User: My starting design is an 80-residue minibinder against a pentapeptide repeat-containing protein from Corynebacterium mastitidis.

Target: MPLNFCGKNVSILESYSGEDFSHQNLDMLSAYGLTIENVSFKGSSLRHAGFTLSTLINVDFTDADLRDAWLDDTELDGCIFTNADLRGAKLEMSNITPEQLRSARTDETTRLHC

Starting design: DKAEIRREMERLIGIAKDTTEDLLEALRDNERATHAIRDSYQWFQAAVAQIKSEDDVGLFMRAYNRLMRVLVKVAKRYLQ

Modelled complex:
């Protein structure tokens, strides 16, 4: 479980596998440079969360609120973004696919290019 | 020796601060880098503030190593 320190959701672990963090308020989660695989964030709030430089494999963001999240320089293999809100999300230098993007809510504020 | 452990923790706190400041200056024009560095350092400071005893040195080292790992990754990615 991420820990909340002084109003920030933080991870002490270097990796997560198989965890269920669905339907949680994880706004401002600090998860930089982690390996996260087979994890669910389904229906969770992840506004302003930081995933920069993380490797995310088979992570379920279905219905997640990722507005203004930092997903730059990430690997997103097998991640599900169905109905996720990516407005304002930073995805530069990520490997997000057109299929993943089509399933999510985006607009002109979604940052997709280096 | 608790006094020696406390002295070592204080030394590492100083290294964390100095390394963070140096890297922030070197990367001051990189929004992605500086955001990751500042957020991770703030978390480190909060974690250290909750460590009340030299008996918690294991927790301190985990927090320190996490910060330094982020700083190294940021440096490798964004310096040059």
């Amino acid at each position: 479980m991420p820990l909340n320190f002084c109003g920030k959701n933080v991870s002490i672990l270097e990796s997560y596998s198989g965890e269920d963090f669905s339907h949680q308020n994880l706004d401002m989660l600090s998860a930089y440079g982690l390996t996260i695989e087979n994890v669910s964030f389904k229906g969770s709030s992840l506004r302003h969360a930081g995933f920069t430089l993380s490797t995310l494999i088979n992570v379920d963001f279905t219905d997640a609120d990722l507005r203004d999240a930092w997903l730059d320089d990430t690997e997103l293999d097998g991640c599900i973004f169905t109905n996720a809100d990516l407005r304002g999300a930073k995805l530069e230098m990520s490997n997000i696919t057109p299929e993943q993007l089509r399933s999510a809510r985006t607009d002109e504020t979604t940052r997709l290019h280096c | 020796d608790k006094a020696e452990i406390r002295r070592e923790m204080e030394r590492l706190i100083g290294i964390a601060k100095d390394t963070t400041e140096d890297l922030l200056e070197a990367l001051r024009d990189n929004e992605r880098a500086t955001h990751a560095i500042r957020d991770s350092y703030q978390w480190f400071q909060a974690a250290v503030a909750q460590i009340k005893s030299e008996d918690d040195v294991g927790l301190f080292m985990r927090a320190y190593n996490r910060l330094m790992r982020v700083l190294v990754k940021v440096a490798k990615r964004y310096l040059q």

How does it sit?

Advisor: Its second and third helices face the target. On helix 2, H35 hydrogen-bonds to target Y32 and W70, D39 to target S30, and W43 rests against target F5 and I12. On helix 3, R66 and K73 hydrogen-bond to the target's backbone, while R77 and Y78 engage target D73. All structures and binding outcomes here are computed, not measured.

User: Does W43→F make the association less stable?

Advisor: No, predicted stability is about the same, so W43 stays. The smaller ring replaces one touching target F5 and I12, but the mutant cannot be placed reliably, leaving its contacts unknown.

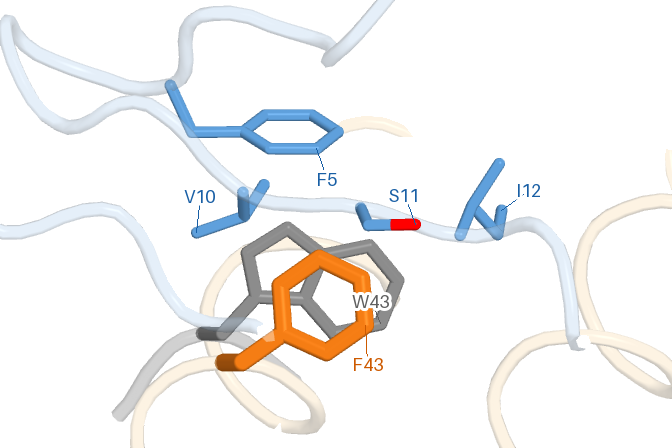
W43→F near target F5 and I12, with the old side chain gray, the new one orange and target residues blue. In every panel, a dashed line is a polar contact in that particular model; only those that persist from model to model count as bonds in the text.

User: Is the binder improved by A46→K?

Advisor: It appears not; predicted binding hardly changes. A46, on helix 2, only grazes target F5, and the lysine mutant's placement is uncertain. The starting design stands.

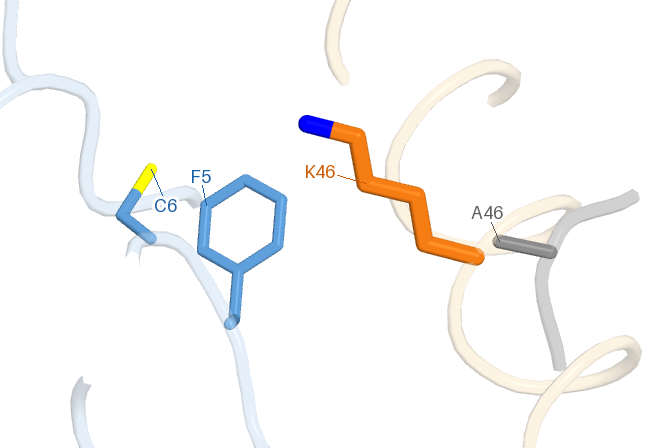
A46→K near target F5 and C6.

User: Evaluate R32→T + V74→A: better, worse or equivalent?

Advisor: Better, as predicted, and both carry forward. On helix 2, threonine trades arginine's salt bridge with target D73 for a hydrogen bond to target D72. Position 74 on helix 3 skims target L53 either way. Binder Y78 gains packing, while H35 loses its hydrogen bond to target W70. This pair alone cannot assign credit.

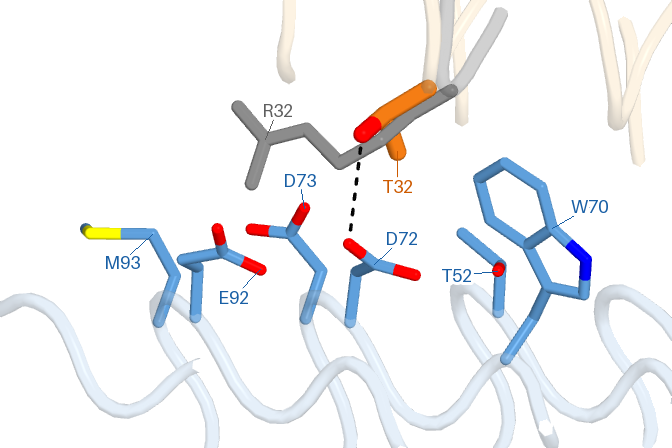
R32→T near target W70, D72 and D73.

User: Is D39→Q likely to harm binding?

Advisor: No, it is predicted to help greatly, and it joins the best design so far. Glutamine gives up the hydrogen bond to target S30 but stays against target Y32, and binder H35 regains its bond to target W70. A neutral amide may suit this aromatic neighborhood better than a carboxylate, which is costly to shield from water.

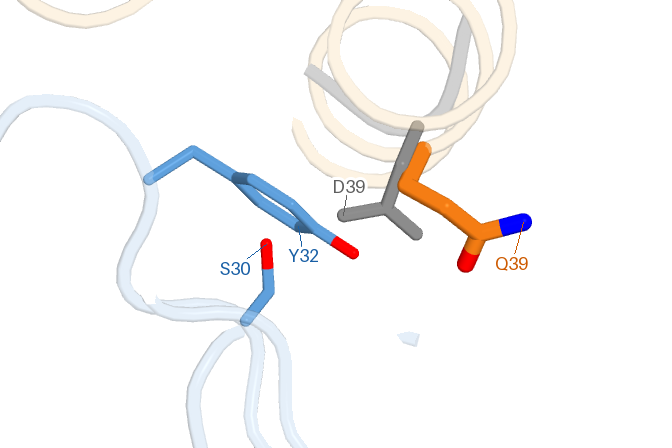
D39→Q beside target S30 and Y32.

User: Does the reversal T32→R destabilize the association?

Advisor: Yes, the modelled association is less stable, so threonine stays. Arginine recovers the salt bridge with target D73 and reaches target E92, but loses the hydrogen bond to target D72. Engaging that aspartate may matter more.

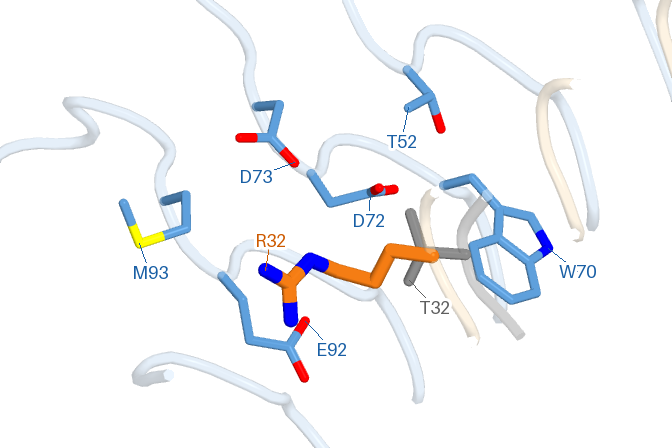
T32→R near target D72, D73 and E92.

User: Does H35→Y improve the binder?

Advisor: It appears not; predicted binding worsens, and H35 remains. Tyrosine still leans on target W70 but lacks histidine's hydrogen bonds to target Y32 and W70, suggesting that a ring alone is insufficient.

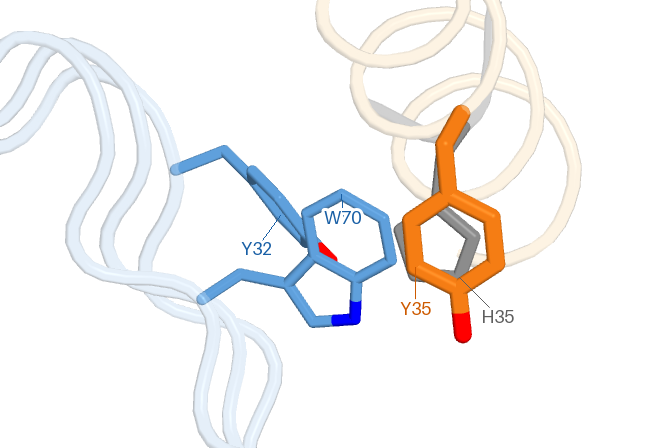
H35→Y beside target Y32 and W70.

User: How does A46→S + R69→M + K73→I compare?

Advisor: It is predicted to be far worse and is dropped. A46 has no steady contact, but R69 forms a salt bridge with target E14, and R69 and K73 hydrogen-bond to the backbone of target G33 and L53, respectively. Hydrophobic replacements cannot supply those bonds. That may explain the loss, though the mutant has no dependable placement and no mutation is isolated.

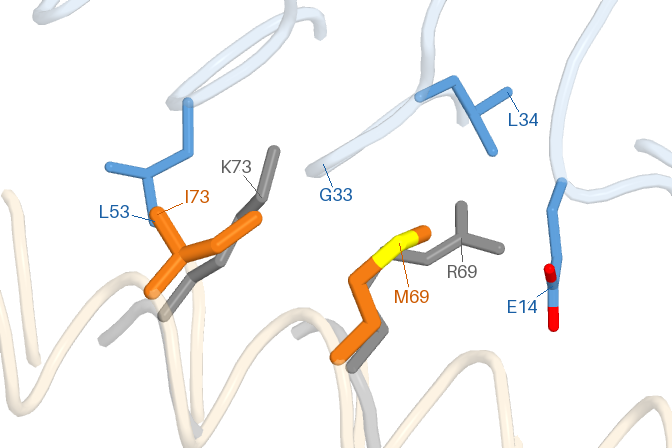
R69→M + K73→I near target E14, G33 and L53.

User: Is R66→M likely to be harmful?

Advisor: Yes, a large loss is predicted, so R66 stays. Arginine hydrogen-bonds to the backbone of target L13 and S30; methionine merely lies against target S11, I12 and L13. Binder R69 also loses its salt bridge with target E14. Packing seems a poor substitute for these polar anchors.

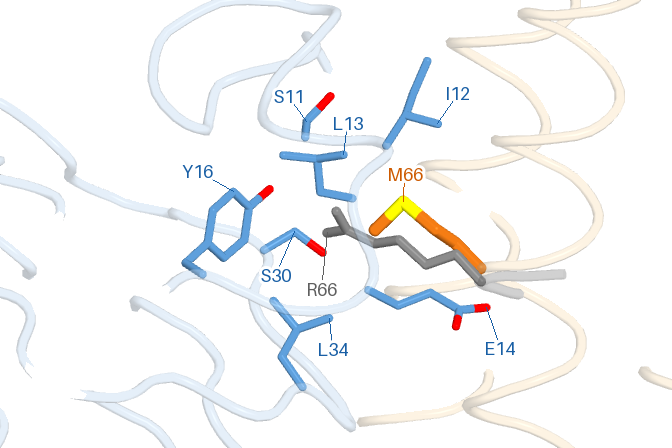
R66→M near target I12, L13 and S30.

User: Does W43→Y make the complex less stable?

Advisor: Yes, computed stability falls, and tryptophan is retained. Tyrosine exchanges contact with target L3 and I12 for target V10 and S30, adding a hydrogen bond to the backbone of target S11. Binder R69 also parts from target E14. The new bond apparently cannot repay those losses.

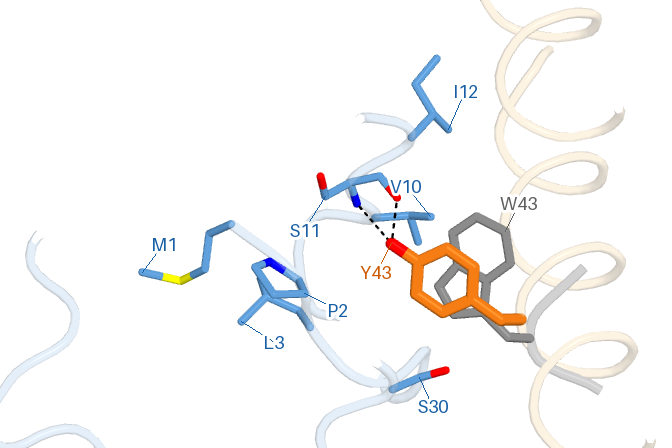
W43→Y among target L3, V10, S11, I12 and S30.

User: Is the design improved by V70→F?

Advisor: It appears so; predicted binding strengthens, and F70 is kept. From helix 3, valine touches only target Y32, whereas phenylalanine also covers target G33 and L53, probably filling space that valine leaves open. Binder K73 shifts its backbone hydrogen bond from target L53 to G33.

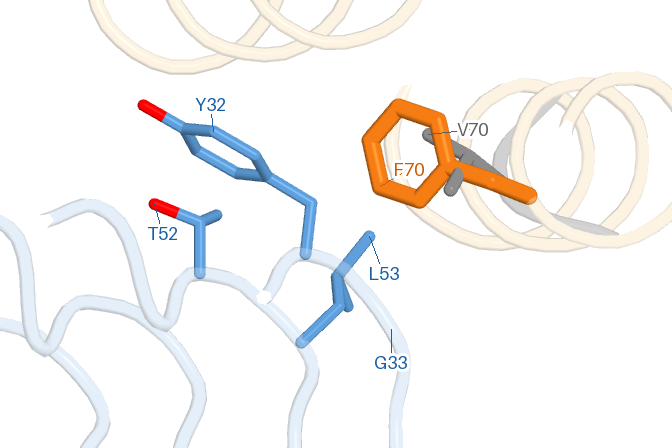
V70→F near target Y32, G33 and L53.

User: Is T32→R + R62→A + R69→K better, worse or equivalent?

Advisor: Better by prediction, so all three carry forward. R32 now forms a salt bridge with target D72 and contacts target W70 and E92, despite the like charge of target R111 nearby. On helix 3, A62 loses arginine's hydrogen bond to target S11 but still touches target I12. K69 makes a salt bridge with target E14, where R69 was only in contact. Since T32→R alone scores worse in an earlier design, its value may depend on context, or its companions may supply the gain.

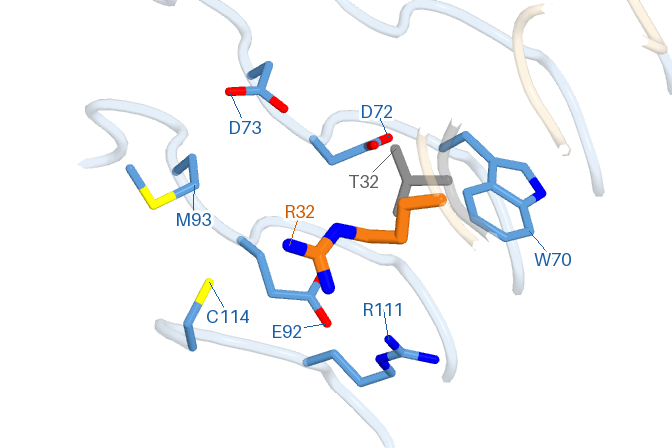
T32→R near target W70, D72, E92 and R111.

User: Would Y78→W hurt binding?

Advisor: No, it is predicted to be neutral, and Y78 stays. Tryptophan loses the hydrogen bond to target D73, keeps target L53 and adds target T52, perhaps an even exchange.

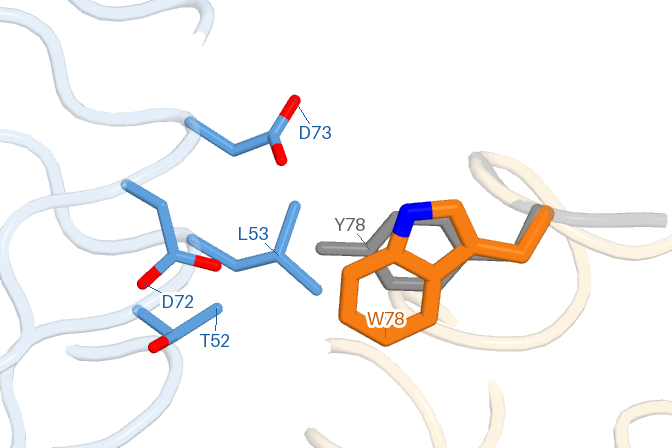
Y78→W near target T52, L53 and D73.

User: Does H35→E + W43→D + K69→R weaken the association?

Advisor: Yes, it is modelled as far less stable, and none is kept. E35 loses histidine's hydrogen bond to target W70, and D43 bonds to target S30 but abandons target I12. R69 preserves the salt bridge with target E14, so the acidic substitutions are the likelier causes.

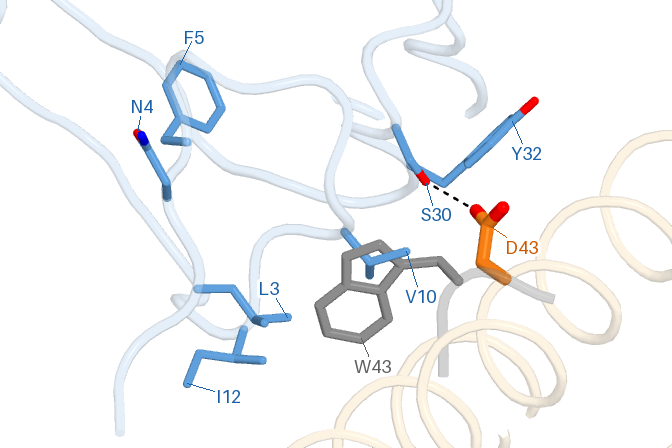
W43→D near target I12, S30 and Y32.

User: Does H35→E alone improve the binder?

Advisor: It appears not; predicted binding is far worse, so H35 stays. Glutamate touches target W70 without hydrogen-bonding to it. Tyrosine also lacks that bond, and placing a charge against the target's ring may add a further cost.

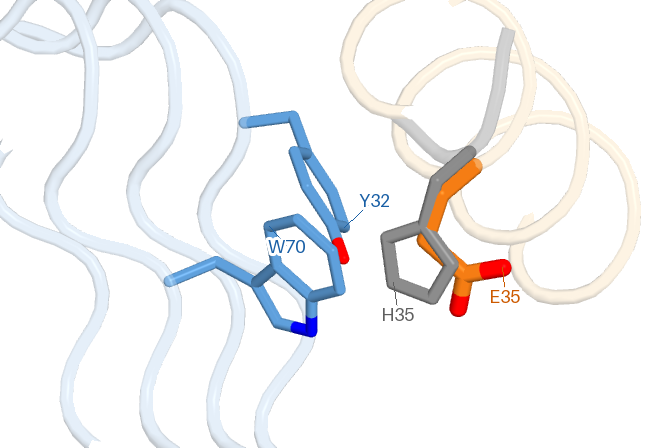
H35→E beside target Y32 and W70.

User: Evaluate A74→V against the best design so far.

Advisor: Equivalent in the predictions, so alanine remains. Both residues only brush target L53, although binder K73 and Y78 lose contacts with it. This suggests that V74→A contributes little to the earlier paired gain.

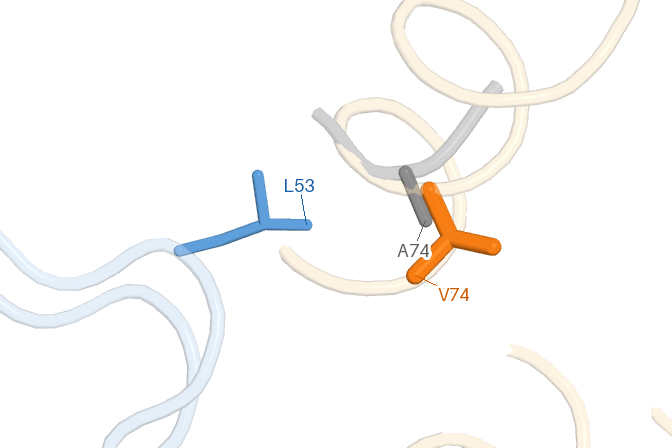
A74→V beside target L53.

User: Is W43→D alone likely to be harmful?

Advisor: Yes, weaker binding is expected, and W43 is retained. Aspartate hydrogen-bonds to target S30 and touches target V10 but leaves target I12, as does binder A62. Binder R66 loses its bond to the backbone of target S30. As with tyrosine, a polar contact seems not to replace tryptophan's hydrophobic cover.

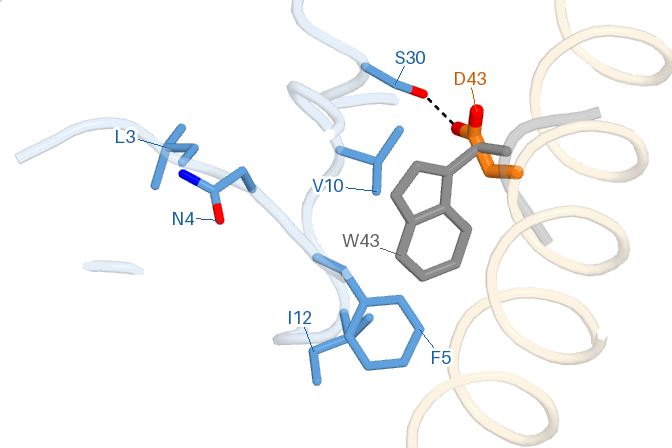
W43→D near target V10, I12 and S30.

User: Which design is best overall?

Advisor: The one carrying D39→Q + R62→A + R69→K + V70→F + V74→A, with position 32 back to arginine. Its interface is confidently modelled, and it is predicted to bind far better than the start.

Final design: DKAEIRREMERLIGIAKDTTEDLLEALRDNERATHAIRQSYQWFQAAVAQIKSEDDVGLFMAAYNRLMKFLVKAAKRYLQ

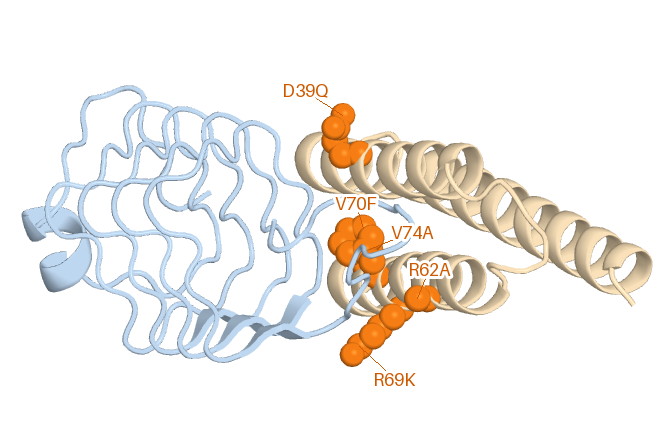
The final complex, with the target pale blue, the binder pale orange and side chains differing from the start as orange spheres.

User: What does this target want from a binder?

Advisor: On helix 2, the predictions favor histidine at 35 hydrogen-bonding to target W70, neutral glutamine at 39 against target Y32, and a large hydrophobic ring at 43 over target I12. Position 32 seems best when bonded to target D72.

On helix 3, they favor arginine at 66 for the target's backbone and phenylalanine at 70 across target Y32, G33 and L53. Less directly, they support positive side chains at 69, facing target E14, and at 73, reaching the target's backbone. Position 74 accepts alanine or valine, and 78 tyrosine or tryptophan.

They disfavor acids at 35, 39 and 43, tyrosine at 35 or 43, and hydrophobic replacements for R66 or, probably, the basic pair at 69 and 73.